Side-chain edits in a nanobody against a KOW domain-containing protein

The target was a KOW domain-containing protein from Eubacteriales: MDIGDRVTITNYGHIDNKNVRSRDKGTIVDIVEFKGMYSICVEVDRHIKGHNGNGRGKDGHCVWVSPKTLALEVKKDNKKKRYE

The starting nanobody, numbered sequentially along its chain, was: QVQLVESGGGLVQAGGSLRLSCAASGFTLPILFGYWYRQAPGKEREWVAAIAMYYDLTEYADSVKGRFTISRDNAKNTVYLQMNSLKPEDTAVYYCYVYSGRGYWGQGTQVTVSA

Folding the sequences together gives this model.
Amino acid sequence: MDIGDRVTITNYGHIDNKNVRSRDKGTIVDIVEFKGMYSICVEVDRHIKGHNGNGRGKDGHCVWVSPKTLALEVKKDNKKKRYE
Amino acid sequence: QVQLVESGGGLVQAGGSLRLSCAASGFTLPILFGYWYRQAPGKEREWVAAIAMYYDLTEYADSVKGRFTISRDNAKNTVYLQMNSLKPEDTAVYYCYVYSGRGYWGQGTQVTVSA
């Protein structure tokens, strides 16, 4: 997982924001690790009454979550045609 | 200006309980992680517990698992440590430590558990 990755919020554990839903989509805007703890800031596409991700995301759209809460979106950049 | 104020320490009998609080103020960045450490006389400071402030993840040292509970109240920027079934071995100065862009230490609160 890297900053800029597209992700979907999964139904894994509690998120400290009442408006975020399973299957919400967003972009990773920050990744923090400190003394064995991880937190990932996601800018969710819809307004969730969140925060601004320490200035790294759109205000009202950001939430801090566990890496385990996120599923990377499948990139559609590798289509193989099989005709010949 | 950044402040961490620990409270709730004191003298308690073995088998008793205490609740420590660490109230944070003056922080301009969110507190992402809270931690408790402790230091007994003549010993190195040791990690006790950790909490993620914005989702459900807690971690404990083996010596306190099942007896201590770390929690938080984000509206108050406060981290707590509920200490149950206290033993004389738990006697130490307890330090709050938080991550908000960098790490910050509290000044500590004394916990003394008598036999």
């Amino acid at each position: 997982m890297d900053i800029g990755d597209r992700v979907t919020i999964t139904n894994y554990g509690h998120i400290d924001n009442k408006n975020v839903r399973s299957r919400d989509k967003g972009t990773i805007v920050d990744i923090v690790e400190f003394k064995g703890m991880y937190s990932i800031c996601v800018e969710v596409d819809r307004h969730i009454k969140g925060h601004n991700g320490n200035g790294r995301g759109k205000d009202g759209h950001c939430v801090w979550v566990s890496p385990k809460t996120l599923a990377l979106e499948v990139k559609k950049d590798n289509k193989k045609k099989r005709y010949e | 200006q950044v402040q961490l104020v620990e409270s709730g320490g004191g003298l308690v009998q073995a088998g008793g309980s205490l609740r420590l609080s660490c109230a944070a103020s003056g922080f301009t960045l969110p507190i992402l992680f809270g931690y408790w450490y402790r230091q007994a006389p003549g010993k190195e400071r040791e990690w006790v517990a950790a909490i993620a402030m914005y989702y459900d993840l807690t971690e404990y040292a083996d010596s306190v698992k099942g007896r201590f509970t770390i929690s938080r109240d984000n509206a108050k920027n406060t981290v707590y440590l509920q200490m149950n079934s206290l033993k004389p071995e738990d006697t130490a100065v307890y330090y709050c430590y938080v991550y908000s862009g960098r790490g910050y230490w509290g000044q500590g609160t004394q916990v003394t558990v008598s036999a």

None of these binders was made or assayed, so every structure and every effect on binding is a prediction.

1. The first candidate carried Tyr99Lys in CDR3 and was strongly disfavored by the calculation relative to the starting design, which served as the template until a candidate surpassed it. The tyrosine had rested against target Val32 and Phe34, whereas the lysine version could not be placed reliably. A flexible, charged side chain was probably a poor substitute for a ring on these hydrophobic strand residues.

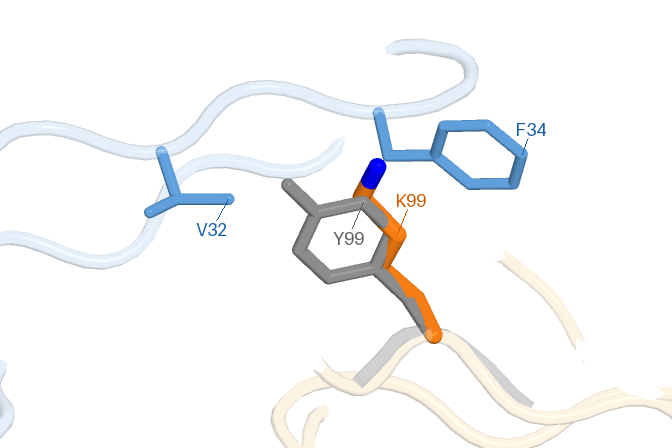
Tyr99Lys is shown with the old side chain in gray, the new one in orange, and target Val32 and Phe34 in blue. Dashes in these pictures mark polar contacts in a single prediction; the discussion ignores those that don't recur across predictions.

2. Tyr35Ser, in CDR1, left predicted binding about the same and was not kept. The tyrosine had hydrogen-bonded to the backbone of target Phe34 and lain against Phe34, Lys35 and Met37; serine retained only the packing on Phe34. Other contacts rearranged, perhaps in compensation. Binder Trp47 took over target Lys35 from binder Tyr97, binder Ala50 moved from target Met37 to Phe34, and binder Glu59 reached Met37, although binder Tyr99 lost touch with Phe34.

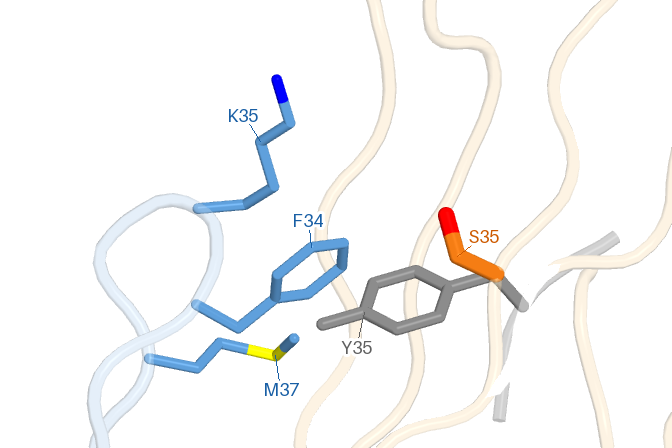
Tyr35Ser is shown beside target Phe34, Lys35 and Met37.

3. With Tyr99Ile in CDR3, the nanobody was far less likely to bind, by the model. No dependable binding arrangement emerged once the ring covering target Val32 and Phe34 was gone. Since isoleucine is nonpolar, hydrophobicity alone seemed insufficient here, and the reach or flat face of tyrosine may have mattered.

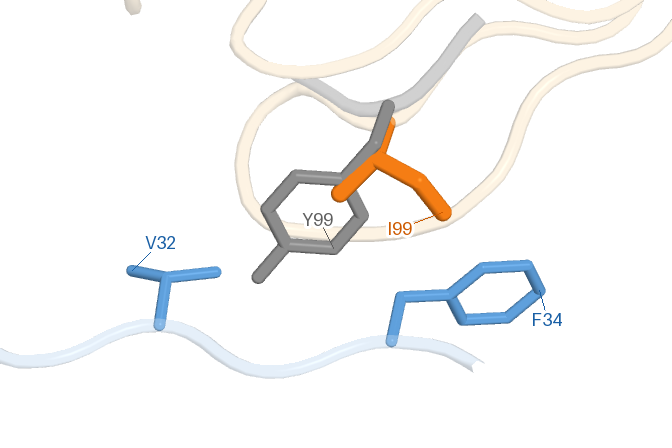
Tyr99Ile appears with target Val32 and Phe34.

4. The CDR1 edit Leu32Gly was expected to hurt. The binder's leucine had nestled against target Val32 and Trp64, and with glycine the placement of the nanobody became uncertain. Removing the side chain presumably gave up hydrophobic packing, and glycine's backbone freedom may also have loosened the loop.

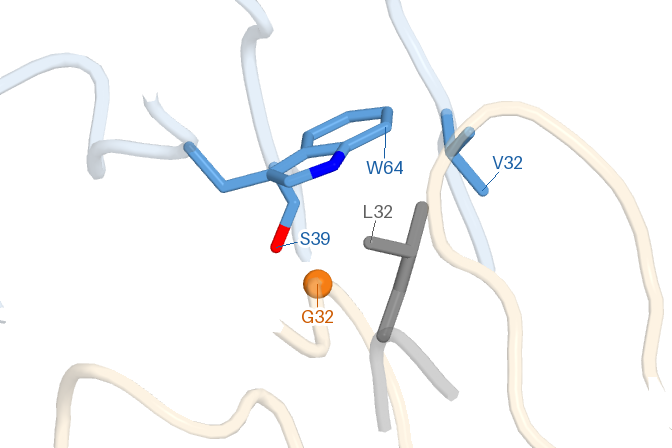
Leu32Gly is drawn among target Val32, Ser39 and Trp64.

5. Phe33Ile, at the next CDR1 position, was inferior by the score. Phenylalanine had spread across target Phe34, Met37, Tyr38 and Ser39, but isoleucine reached only Met37. The shorter, branched side chain apparently could not cover this broad stretch of strand surface.

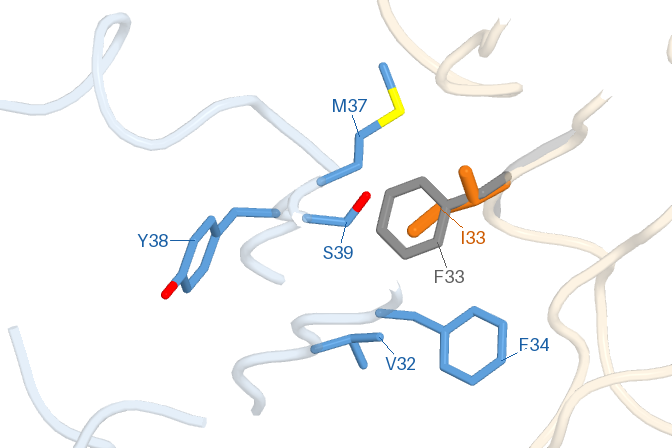
Phe33Ile is shown with target Val32, Phe34, Met37, Tyr38 and Ser39.

6. Tyr55His, in CDR2, brought a large predicted gain, and this candidate became the template. Histidine preserved the tyrosine's hydrogen bond to the backbone of target Tyr38 and its packing against target Val65 and Ser66. At target Ser39, simple packing became a hydrogen bond. The smaller ring may have fitted this partly polar site more comfortably, although this comparison alone could not separate the effect of size from that of the new bond.

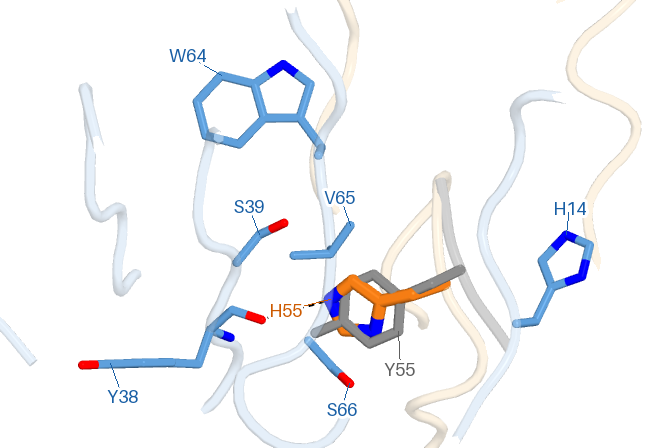
Tyr55His appears among target Tyr38, Ser39, Val65 and Ser66.

7. The calculation was essentially indifferent to Leu29Trp in CDR1, so leucine stayed. In this template the leucine only grazed target Asn54, and tryptophan did no more. Extra hydrophobic area generally pays only when it can be buried, and the larger ring seemed to find nothing further to cover.

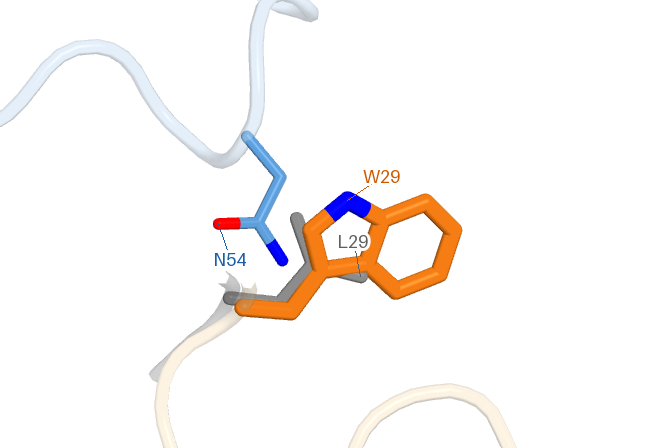
Leu29Trp is drawn next to target Asn54.

8. Leu57Val, in CDR2, was expected to help and joined His55 in the template. Leucine had leaned on target Met37, while valine merely brushed target Met37, Ser66 and Lys68. Elsewhere, binder framework residue Arg72 gained a hydrogen bond to target His14 and a salt bridge with target Asp16. The benefit may therefore have been indirect, with the shorter side chain letting the nanobody settle toward that polar target loop.

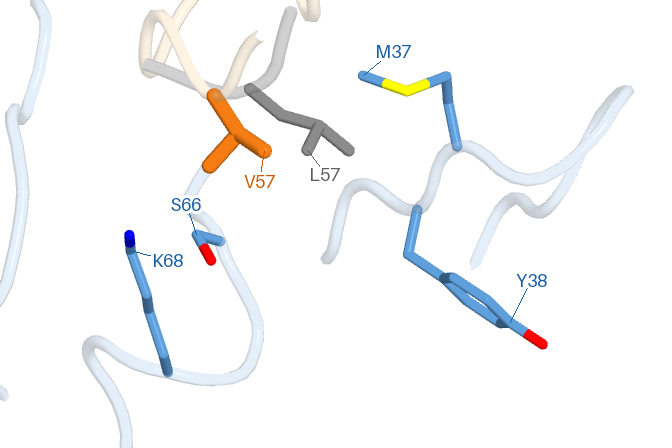
Leu57Val is shown near target Met37, Tyr38, Ser66 and Lys68.

9. Phe33Asn in CDR1 produced a large predicted loss. The ring had spanned target Val32, Phe34, Met37, Tyr38 and Ser39, of which asparagine kept only Met37. Binder His55 regained a hydrogen bond to target Ser39, absent from the current template, and binder Val57 settled against Met37, but these did not make up the difference. A small polar amide was probably ill suited to so hydrophobic a patch.

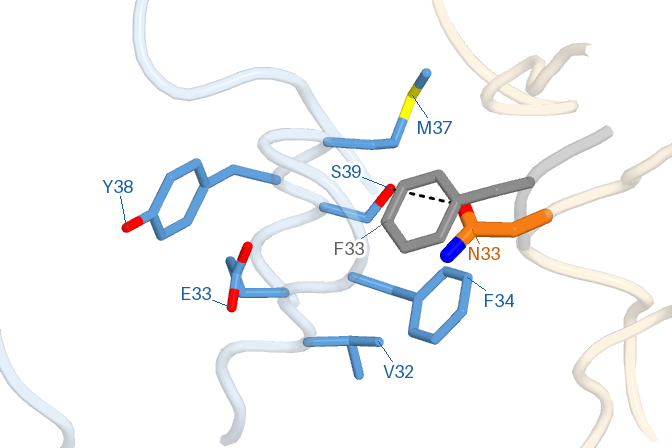
Phe33Asn appears with target Val32, Phe34, Met37, Tyr38 and Ser39.

10. Tyr99Ile was tried again, now alongside His55 and Val57, and proved far inferior by the score. As before, tyrosine's packing on target Val32 and Phe34 gave way to a complex that could not be modelled with confidence. The CDR2 edits had evidently not relieved the dependence on this CDR3 ring.

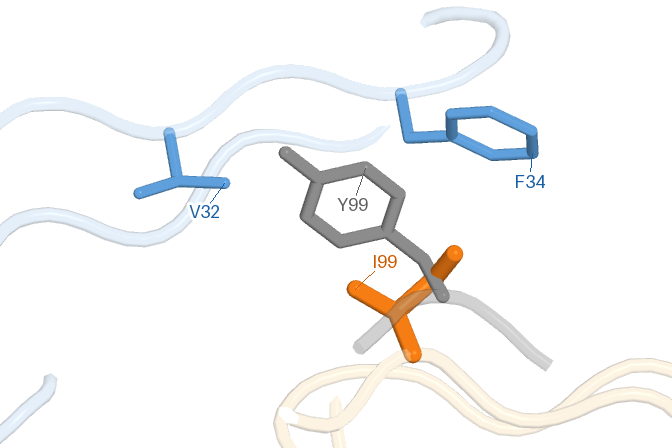
Tyr99Ile is drawn beside target Val32 and Phe34.

11. Repeated on the current template, the CDR1 edit Tyr35Ser was heavily disfavored by the calculation. Serine again touched only target Phe34, giving up the backbone hydrogen bond and the packing on target Lys35 and Met37. Binder Trp47 and Ala50 shifted as before, and binder His55 bonded to target Ser39. This time, however, binder Arg72 also lost its links to target His14 and Asp16. The starting design had lacked those links, which may partly explain why the same edit now cost more.

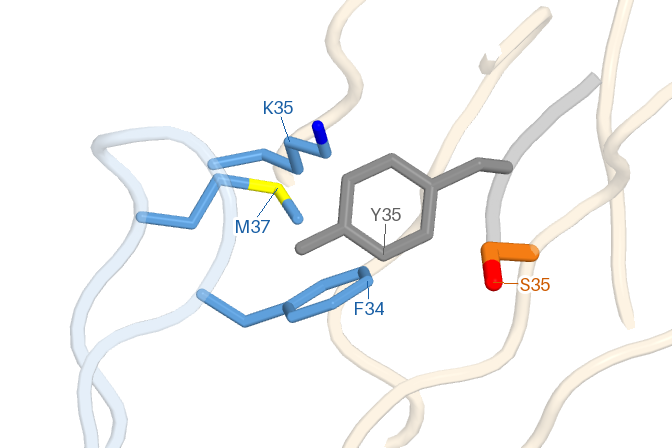
Tyr35Ser appears alongside target Phe34, Lys35 and Met37.

12. Pro30His, in CDR1, made the nanobody much more likely to bind, by the model, and was carried forward with His55 and Val57. Proline had simply rested on target Asn54. Histidine packed against target His51 and Asn54 and hydrogen-bonded to Asn54 and target Trp64, while its backbone also bonded to Asn54. Neighboring binder Leu29 came to lie against Asn54 too. Proline has neither a backbone NH nor a polar side chain, so the edit plausibly engaged partners that it had left unused.

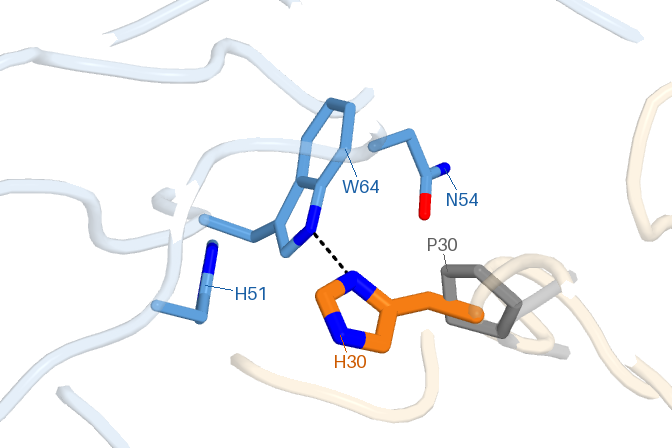
Pro30His is shown among target His51, Asn54 and Trp64.

13. With His30 in the template, Tyr35Ser gave a predicted loss. The hydrogen bond to the backbone of target Phe34 disappeared, as did this position's packing on target Lys35 and Met37. Binder Trp47 and Ala50 rearranged once more and binder Phe33 reached target Glu33, but the hydrogen bonds from binder Tyr54 to target Asp16 and from binder Arg72 to target His14 were lost. An edit that was neutral at the start had thus been costly on both later templates.

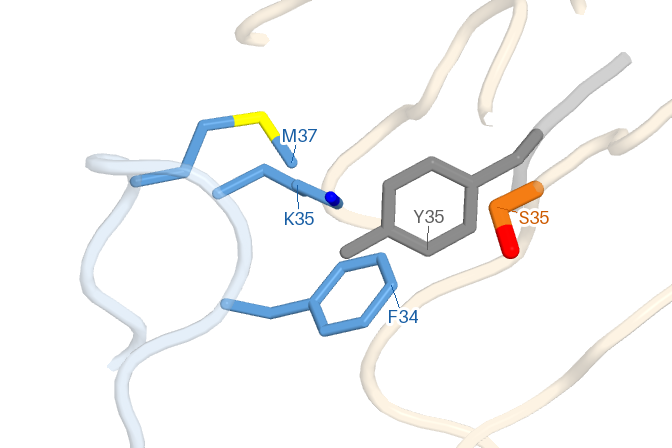
Tyr35Ser is drawn with target Phe34, Lys35 and Met37.

14. His55Ile, in CDR2, was about level with the template by the score and was not adopted. Isoleucine kept the packing on target Val65 and Ser66 but could not hydrogen-bond to the backbone of target Tyr38. Binder Asp56 gained contact with target His14, while target Asp16 lost its backbone bond to binder Tyr54 and its salt bridge with binder Arg72. These polar links appeared dispensable in this setting, which suggested that the earlier gain at position 55 owed more to removing tyrosine than to histidine's bonding.

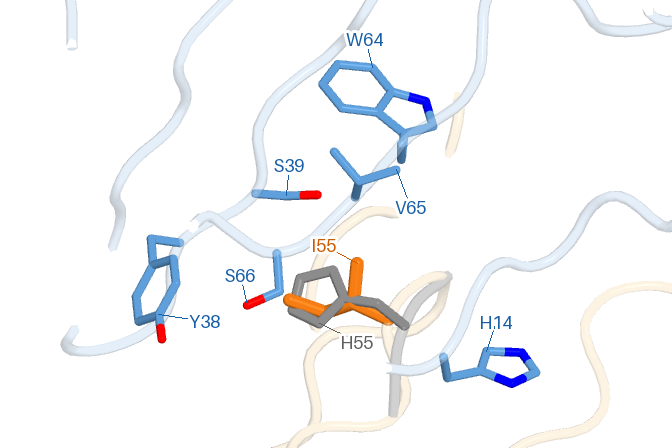
His55Ile appears near target His14, Tyr38, Val65 and Ser66.

15. The calculation disfavored His30Glu in CDR1. Glutamate still lay against target His51 and Asn54 and kept the backbone hydrogen bond to Asn54, but histidine's side-chain bonds to target Asn54 and Trp64 were gone. The value of histidine therefore seemed to extend beyond replacing proline, to the particular shape and hydrogen bonding of its ring.

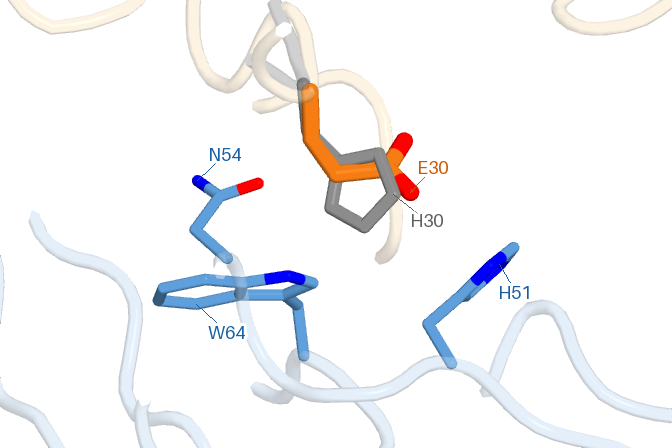
His30Glu is shown beside target His51, Asn54 and Trp64.

16. Tyr97Phe, in CDR3, was expected neither to help nor to hurt, and the template kept tyrosine. Both rings sat against target Phe34 and Lys35. Because the edit removed only the hydroxyl, it indicated that this group added little to the predicted interaction.

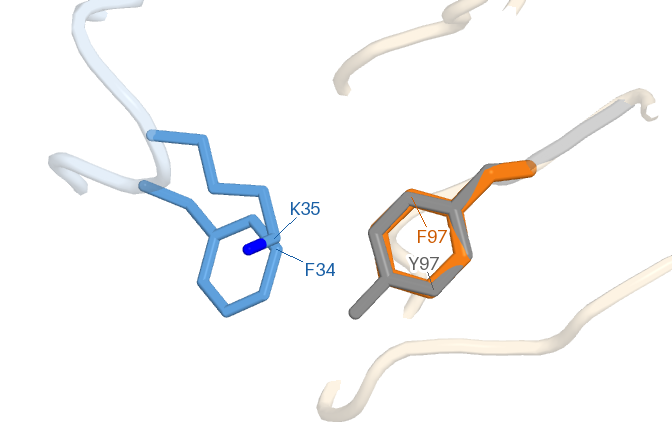
Tyr97Phe is drawn next to target Phe34 and Lys35.

17. A candidate with Tyr99Ser in CDR3 was less likely to bind, by the model. Serine stayed in touch with target Phe34 but no longer reached target Val32, and binder Tyr54 lost its packing on target Asp16. Like lysine and isoleucine, it apparently could not replace the aromatic ring. Its penalty was milder than theirs, but the template had changed, so serine was not necessarily the better substitute.

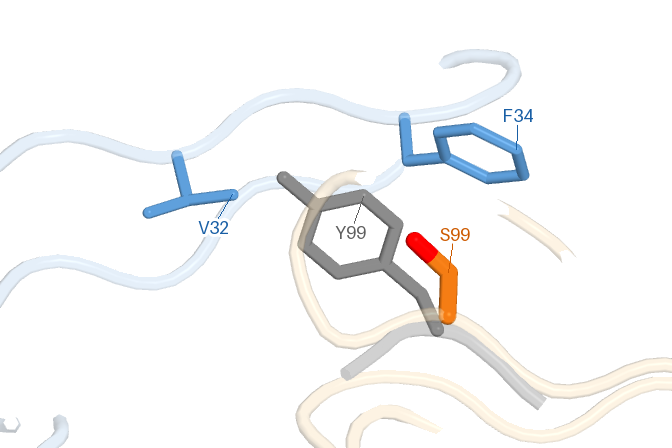
Tyr99Ser appears beside target Val32 and Phe34.

18. No appreciable predicted change followed Tyr54Phe in CDR2, and the edit was left out. Phenylalanine reproduced both the packing on target Asp16 and Trp64 and the hydrogen bond with Asp16. That bond ran from backbone to backbone, which probably explained why the side-chain hydroxyl could be spared.

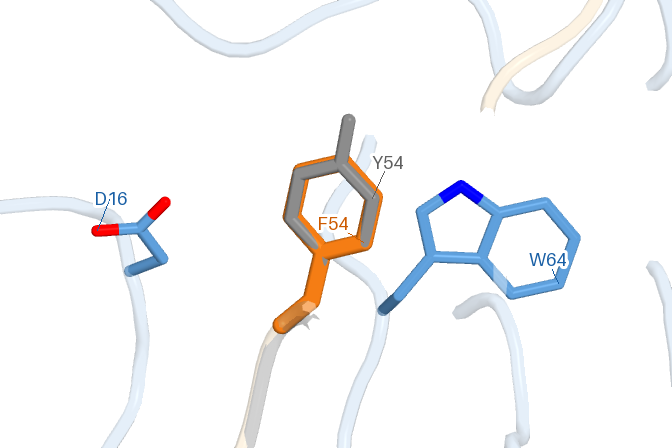
Tyr54Phe is shown with target Asp16 and Trp64.

19. His55Ser, in CDR2, left the nanobody about as likely to bind, by the model, so histidine remained. Serine kept contact with target Ser66 but lost target Val65 and the bond to the backbone of target Tyr38, while binder Asp56 picked up target His14. That side chains as different as histidine, isoleucine and serine fared alike supported the inference that the original tyrosine had been too bulky.

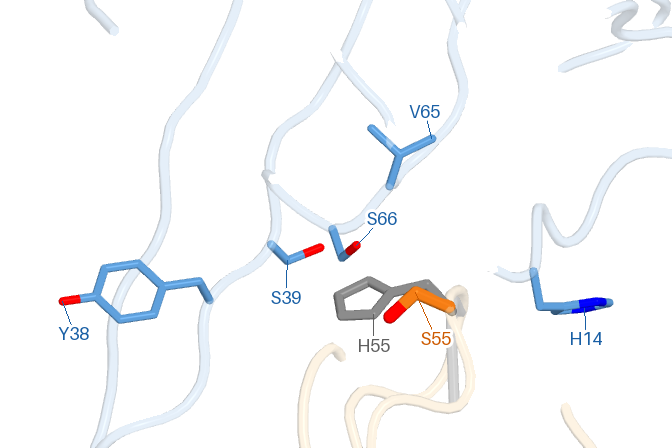
His55Ser is drawn among target His14, Tyr38, Val65 and Ser66.

The best design overall was candidate 12, which combined Pro30His, Tyr55His and Leu57Val. It was far superior to the start by the score, and its interface was predicted with confidence.

Its sequence was: QVQLVESGGGLVQAGGSLRLSCAASGFTLHILFGYWYRQAPGKEREWVAAIAMYHDVTEYADSVKGRFTISRDNAKNTVYLQMNSLKPEDTAVYYCYVYSGRGYWGQGTQVTVSA

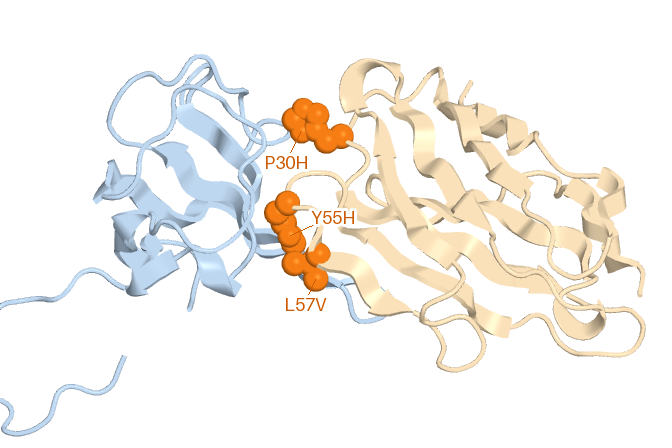
The whole complex is shown with the target in pale blue, the binder in pale orange, and the side chains from Pro30His, Tyr55His and Leu57Val as orange spheres.

Taken together, the predictions favored large hydrophobic side chains over the target strands bearing Val32, Phe34, Met37 and Trp64. Binder Phe33 and Tyr99 did best as aromatic rings, and binder Leu32 was preferred to glycine. On the later templates, so was binder Tyr35 to serine, probably because it combined packing with a hydrogen bond to the target backbone. At binder positions 54 and 97, phenylalanine served as well as tyrosine.

At the target's polar loops, the predictions favored histidine at binder position 30, where it bridged target Asn54 and the nearby strand residue Trp64. Binder Tyr54, Arg72 and Asn74 engaged the target loop holding His14 and Asp16, although some of those links could be lost without a predicted cost. In CDR2, less bulk seemed preferable, with valine at position 57 and histidine, isoleucine or serine at position 55. The changes to avoid, by the model, were removing the rings at binder positions 33, 35 and 99, placing glycine at 32, using proline or glutamate at 30, and returning to tyrosine at 55.